Student: The target is a helix-turn-helix domain of the AraC/XylS type, from Halieaceae. What does its binding site look like?

Tutor: It is mostly helical, with several arginines, an exposed phenylalanine and some accessible loop backbone. All the structures and binding effects we discuss are computed, not measured.

Student: The target sequence is: MPRERPSHQICTAERVLKILLESNLARVRADSVAETLGMSGTTLRRRLRQDHTCYQFLLDRVRQYRCERSLRDRWRPGKCLADELGYLEVNSFYRAFQRWTGLTYSQYREQSGY

The starting minibinder is: GEGGFEIREKKLFKQFKEILDEMEDNGDDDEFDLDDLAFYFVRDFVYNNVSVEKLKKLIKEFPNERFRKALWEYLAEFLDDDFYEEFIEER

Predicted structure:
């Protein structure tokens, strides 16, 4: 029997994160990510649970990361950023932003000097 | 507060409720996504030693019926079959 896989093997969660980081978040779906990885949606869910996560948690992490990157250079109108991150309702983005940072979008703007 | 335990519980509940609300607003609340969220909600509360009685009260606070059903099912799986039978009686 071959030895166990090397310690550098990328887990399913990391593969999903990589895909999402390069995706149009307004249009990406879990089923399309599963297809890109060559597996069914059911198999993807099972493997992500083995990694102690799920698609929606990974999507939330990517949305947060891209939000932070977008705001690094300049301020963005909240509606525009919400649309880019795949929120159908701008209030959903505002709630997520406050959950991520502990500040409202306008409070964060004031502290950032914009 | 006296209880850092209660502070962690309230923070955890708020976090999951906010994620659920976001999923519902975006139309991302299909059966499988709600099932995954419910699994992790129950797991995290059991891991943090929240009492069964308090967990039952928290589950009832979620307005989404499909999510509540998933939460009750996972709670029964983490505890035992006796709790699941009590859950059926309460419905």

The first substitution is E22T. In the binder's first helix, Glu22 pairs with target Arg99 and hydrogen-bonds to the Ala96 backbone, with Asp60 nearby. What happens?

Tutor: Predicted binding is greatly improved, making this the best design so far. Thr22 rests against target Tyr87 and Ser92, and binder Asn26 gains a hydrogen bond to the target's Gly86 backbone. Removing the repulsion from Asp60 probably helps, and the smaller side chain may let the helix settle.

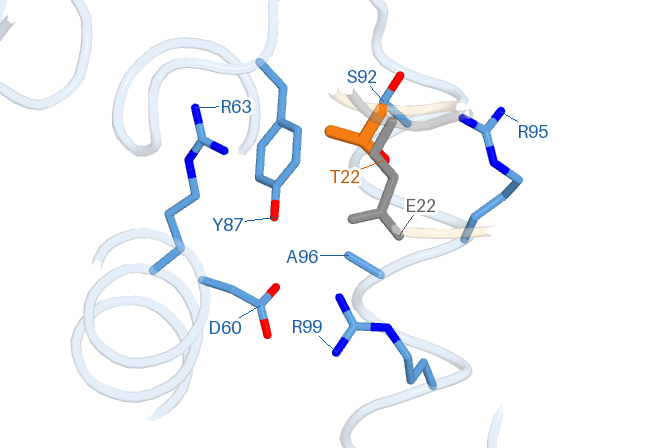
E22T beside target Asp60, Tyr87, Ser92 and Arg99, with the old side chain gray, the new one orange and target residues blue. Dashes in these pictures mark polar contacts in a single prediction; a bond that most other predictions lack is treated as absent in the text.

Student: With Thr22 kept, what about K14L+E18D in the same helix? Lys14 has no stable contact, while Glu18 lies against target Arg95 and forms a salt bridge with Arg99.

Tutor: The modelled interaction gets stronger, and both are carried forward. Asp18 now pairs with both arginines, while Leu14 just grazes Arg99. The shorter acid may fit between the positive charges better, though its effect isn't isolated.

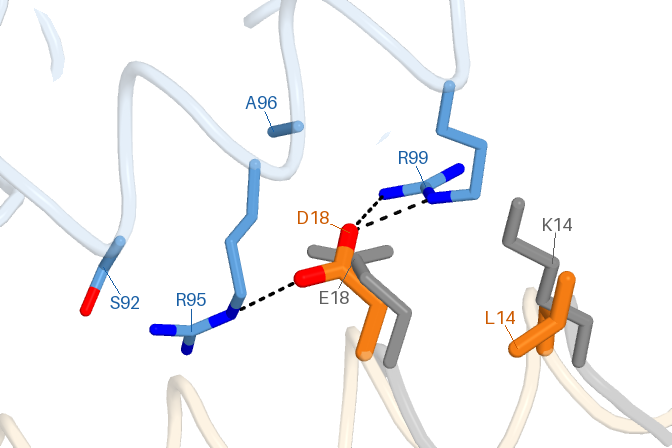
E18D and K14L near target Arg95 and Arg99.

Student: How does D25H+D35Y fare? Binder Asp25 pairs with target Arg95 and hydrogen-bonds to Ser92. Asp35, in the second helix, pairs with target Arg49.

Tutor: It is a poorer predicted binder. His25 hydrogen-bonds to Arg95 but loses Ser92, and Tyr35 finds no lasting partner. Giving up negative charge opposite arginines is the likely cost.

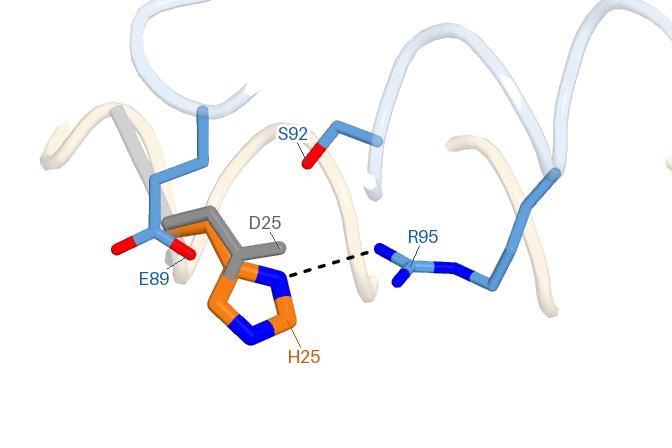
D25H with target Glu89, Ser92 and Arg95.

Student: And N26R+L37G? Binder Asn26 hydrogen-bonds to the backbone of target Gly86 and Leu88, and Leu37 lies against target Phe57.

Tutor: Predicted binding is sharply reduced, and the binder can't be placed reliably. Arginine may be too long for that loop, while glycine removes a hydrophobic contact and tends to destabilize helices. Either could be responsible.

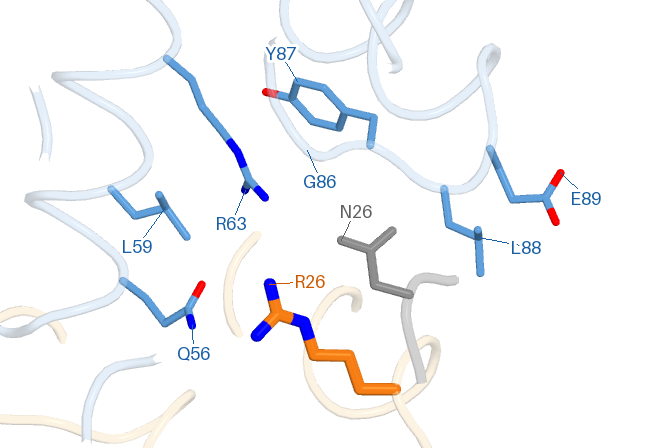
N26R, overlaid on the earlier design's pose, near target Gly86, Tyr87 and Leu88.

Student: Take L14V+I19E+D35P+Y74L. Binder Leu14 grazes target Arg99, and Ile19 touches Phe57 and Asp60. Asp35 pairs with target Arg49, which also hydrogen-bonds to Tyr74 of the binder's fourth helix.

Tutor: This is a much poorer predicted binder, with no dependable pose. Glu19 would put an acid beside Asp60, and Pro35 could distort its helix, but the causes can't be separated.

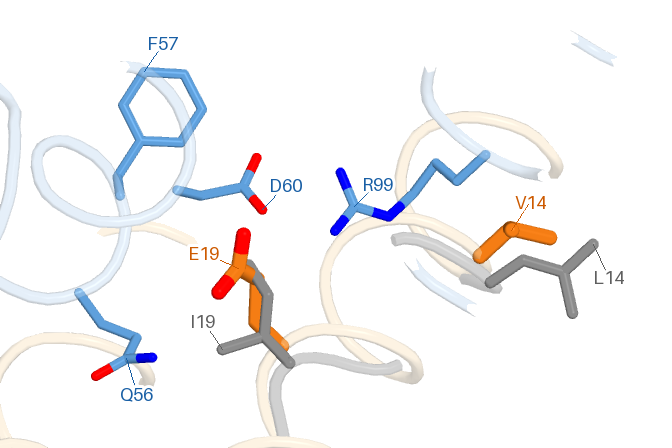
I19E and L14V with target Phe57, Asp60 and Arg99.

Student: What about D18V+D36E? Binder Asp18 bridges target Arg95 and Arg99, while Asp36 pairs with Arg49 and touches Cys54.

Tutor: The modelled interaction gets far weaker. Val18 still touches the arginines but cannot balance their charge, whereas Glu36 keeps the old contacts. That points toward position 18, although binder Asp33 also loses target Gln56.

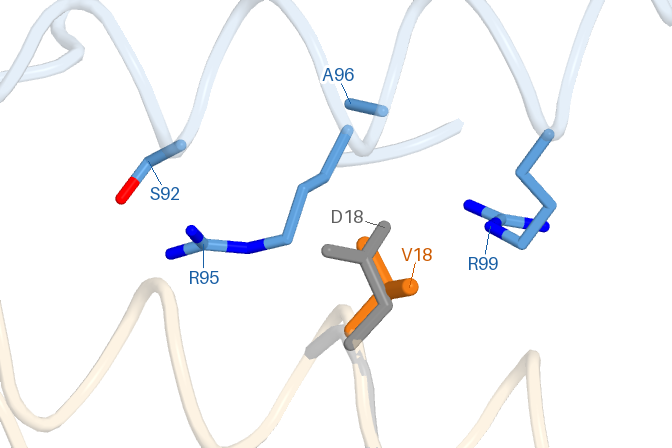
D18V against target Arg95, Ala96 and Arg99.

Student: How about D25E+N26L? Binder Asp25 engages target Ser92 and Arg95, and Asn26 holds the loop backbone.

Tutor: Predicted binding is greatly reduced. Glu25 keeps those partners but brings its charge close to target Glu89. Leu26 touches target Leu88, yet its side chain cannot hydrogen-bond. Both the repulsion and the lost bonds may contribute.

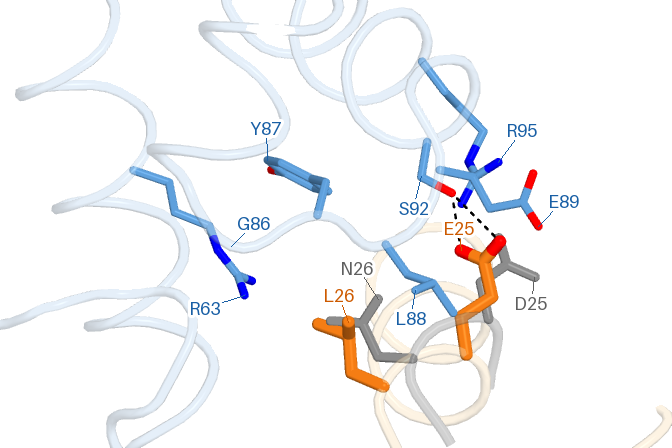
D25E and N26L near target Gly86, Leu88, Glu89 and Arg95.

Student: What does D36Q do alone? Binder Asp36 has that salt bridge to target Arg49.

Tutor: It gives a far poorer predicted binder. Gln36 still touches target Cys54 and hydrogen-bonds to the Arg45 backbone, but the salt bridge is gone. With nothing else substituted, this is good evidence that the position needs negative charge.

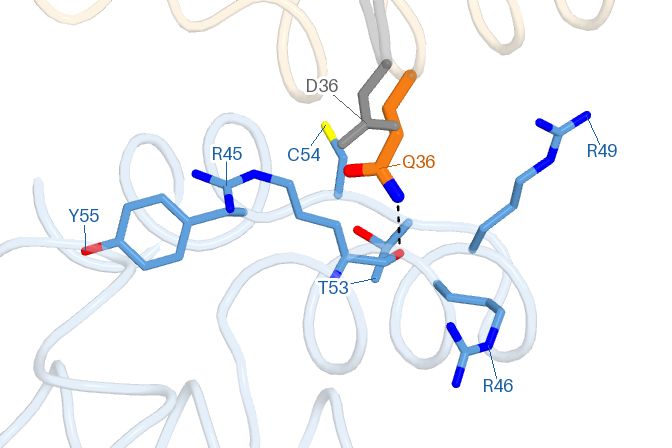
D36Q among target Arg45, Arg49 and Cys54.

Student: And N26F+D33L? Binder Asn26 bonds to the loop, while Asp33, in the second helix, pairs with target Arg45 and hydrogen-bonds to Gln56.

Tutor: The modelled interaction gets much weaker, and the binder's placement becomes uncertain. Neither hydrophobic side chain can supply the old polar bonds, which probably matters at one or both sites.

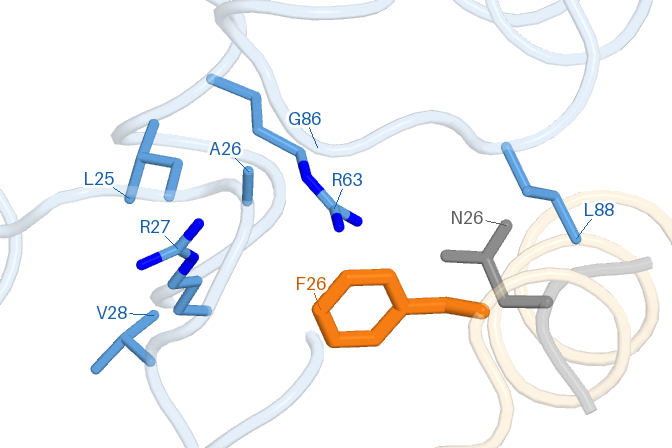
N26F with target Arg63, Gly86 and Leu88.

Student: Consider D21E+D35Q+F39Q+Y74I. Binder Asp21 only brushes target Arg95. Asp35, Phe39 and Tyr74 all meet target Arg49, by salt bridge, packing and hydrogen bond respectively.

Tutor: Predicted binding is essentially unchanged, so these are not kept. Glu21 gains a salt bridge to Arg95 and Gln39 still lies against Arg49, while Gln35 and Ile74 lose contact. Either the lost contacts matter little or the gains offset them.

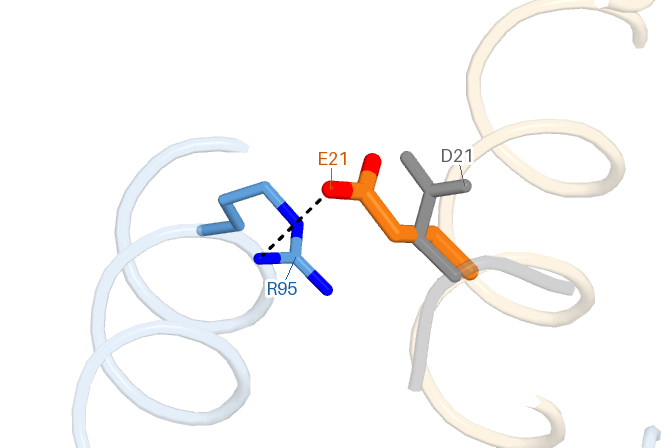
D21E beside target Arg95.

Student: What about F16L+L37I+F39H+Y40P? Binder Phe16 and Leu37 touch target Phe57, and Phe39 touches Arg49. Tyr40 covers target His52, Thr53, Cys54 and Phe57, with a hydrogen bond to the Thr53 backbone.

Tutor: Predicted binding is heavily reduced. Leu16 and His39 keep their partners, but Ile37 hardly reaches Phe57, and Pro40 retains only His52 and Thr53. Thinner packing around Phe57 and a proline within the helix are plausible causes.

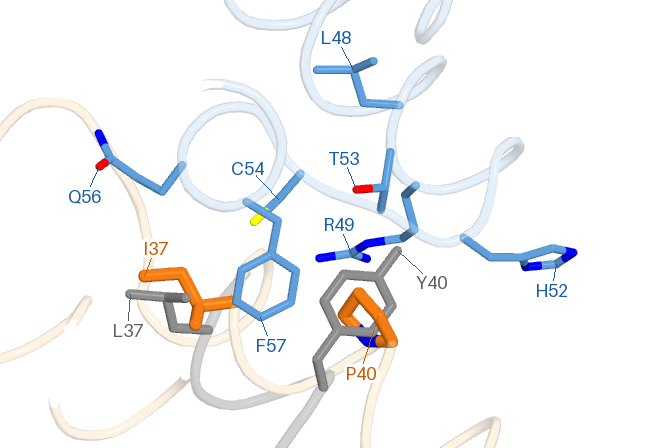
Y40P and L37I facing target His52, Thr53, Cys54 and Phe57.

Student: And I19S+N26H+D28P+D35Y? Binder Ile19 touches target Phe57 and Asp60, Asn26 holds the loop, and Asp35 pairs with Arg49. Asp28, in a binder loop, has no stable contact.

Tutor: It is a much poorer predicted binder, lacking a trustworthy pose. Serine offers less hydrophobic surface and histidine may not reproduce asparagine's bonds, but no substitution can be singled out.

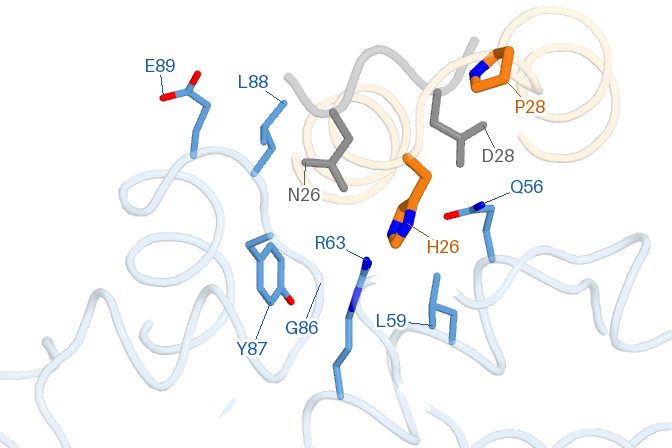
N26H and D28P, overlaid on the earlier design's pose, near target Gly86, Tyr87 and Leu88.

Student: How does L14E+F16Y+D18E+Y74L do? Binder Leu14 grazes target Arg99, Phe16 touches Phe57, Asp18 bridges Arg95 and Arg99, and Tyr74 bonds to Arg49.

Tutor: The modelled interaction gets far weaker. Tyr16 still touches Phe57, Glu14 and Leu74 have no steady partners, and Glu18 loses the salt bridge to Arg95. This fits a preference for aspartate at 18, without proving it.

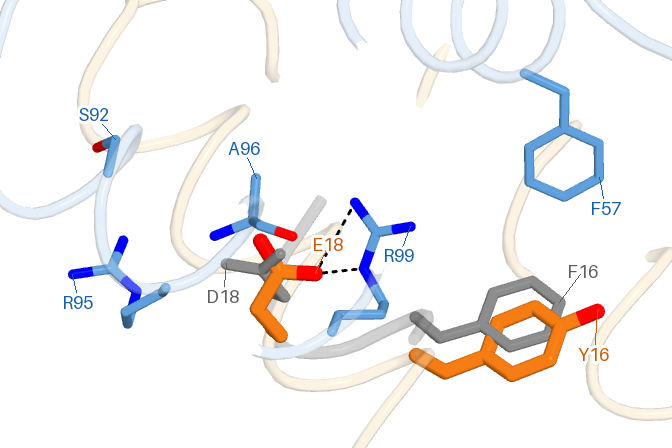
D18E and F16Y with target Phe57, Arg95 and Arg99.

Student: What about Q15M+D36E+E89K+E90V? Binder Gln15 touches target Arg99, and Asp36 meets Arg49 and Cys54. The binder's own Glu89 and Glu90, in its fifth helix, make no lasting contact.

Tutor: Predicted binding is improved, and this becomes the best design so far. Met15 reaches Phe57 as well as Arg99, and Glu36 keeps its salt bridge while adding contact with target Arg45. Lys89 and Val90 remain off the interface. The extra packing may explain the gain, but the credit belongs to the set.

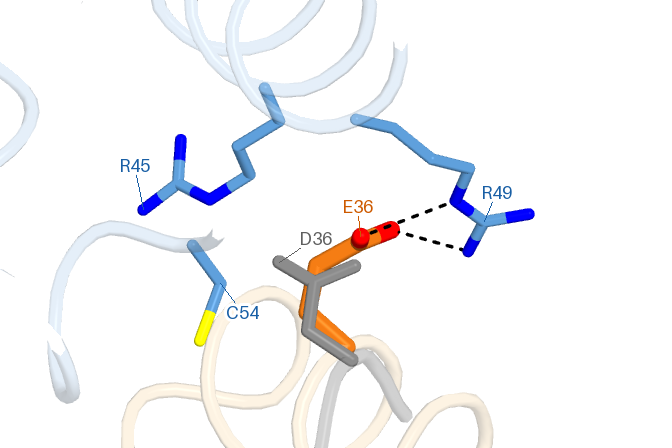
D36E with target Arg45, Arg49 and Cys54.

Student: From there, what does D33I+R43S do? Binder Asp33 bonds to target Arg45 and Gln56, while Arg43 only skims His52.

Tutor: The result is a far poorer predicted binder. Ile33 touches Gln56 but loses both the hydrogen bond and the salt bridge, and Ser43 has no steady contact. Since Arg43 was peripheral, losing Asp33 is the likelier cause.

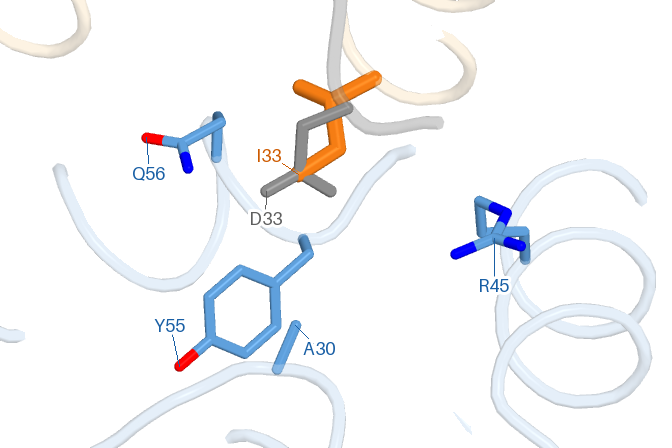
D33I near target Arg45 and Gln56.

Student: And Y47E+F87M? Neither binder residue, in the second and fifth helices respectively, makes stable contact with the target.

Tutor: Predicted binding is reduced. The new residues make none either, and binder Leu37 slips from target Gln56. The contacts don't really explain this, though the aromatic rings might support the binder's fold.

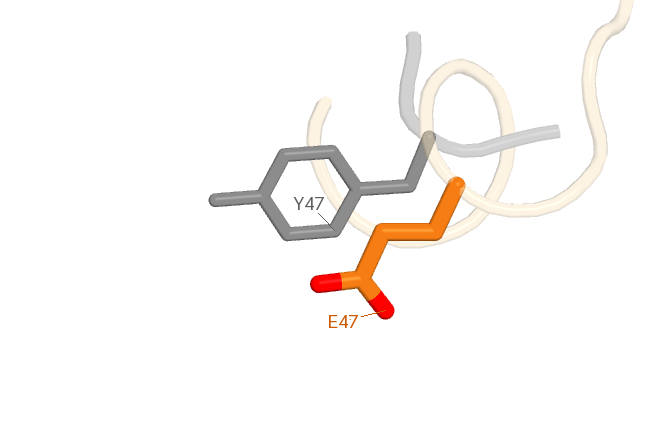
Y47E, with no target residue near enough to draw.

Student: What about R43K alone, where the binder's arginine skims target His52?

Tutor: The modelled interaction stays about the same, so Arg43 remains. Lysine skims His52 too, suggesting that either positive side chain suits this edge.

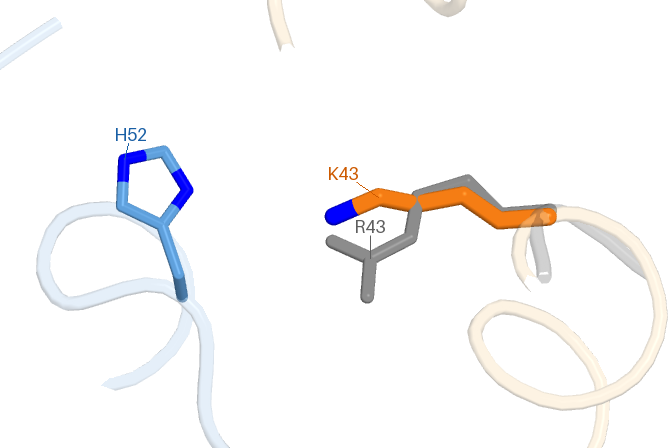
R43K beside target His52.

Student: And E36D+Y40F? Binder Glu36 touches target Arg45 and Cys54 and pairs with Arg49. Tyr40 covers the patch from target His52 to Phe57 and bonds to the Thr53 backbone.

Tutor: Predicted binding is practically unchanged, and neither is kept. Asp36 preserves the salt bridge, while Phe40 loses the hydrogen bond but keeps the packing and also touches Arg49. The charge at 36 and the ring at 40 seem to matter more than acid length or the hydroxyl.

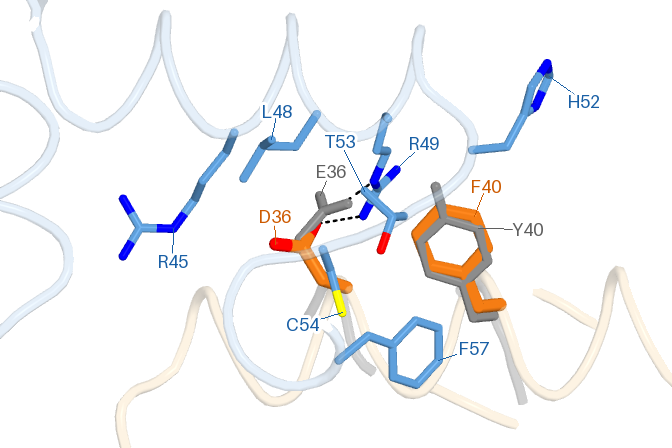
Y40F and E36D with target Arg49, His52, Thr53, Cys54 and Phe57.

Student: Which design is best overall?

Tutor: The one carrying K14L+Q15M+E18D+E22T+D36E+E89K+E90V. It is a far better predicted binder than the start, with a confidently modelled interface.

Its sequence is: GEGGFEIREKKLFLMFKDILDTMEDNGDDDEFDLDELAFYFVRDFVYNNVSVEKLKKLIKEFPNERFRKALWEYLAEFLDDDFYEEFIKVR

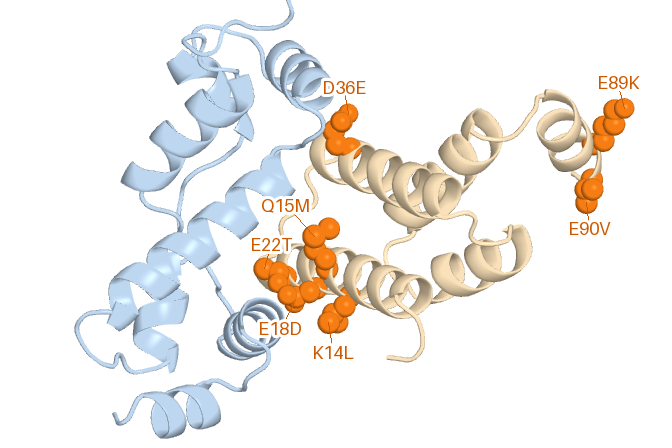
The final complex, with the target pale blue, the binder pale orange and side chains that differ from the start as orange spheres.

Student: So what does this target want from a binder?

Tutor: The predictions favor acids facing its arginines: binder Asp18 at Arg95 and Arg99, Asp25 at Arg95, Asp33 at Arg45, and either acid at 36 for Arg49. They favor small, neutral threonine at binder position 22, and Asn26 for the target's loop backbone. Around target Phe57 they favor hydrophobic side chains, namely binder Met15, Phe16, Ile19 and Leu37, with an aromatic ring at 40.

The evidence is cleanest for positions 22 and 36, where substitutions stand alone. Elsewhere, the predictions suggest avoiding acids that crowd target Asp60 or Glu89, proline or glycine in the contacting helices, and the loss of aromatic residues that may support the binder's fold.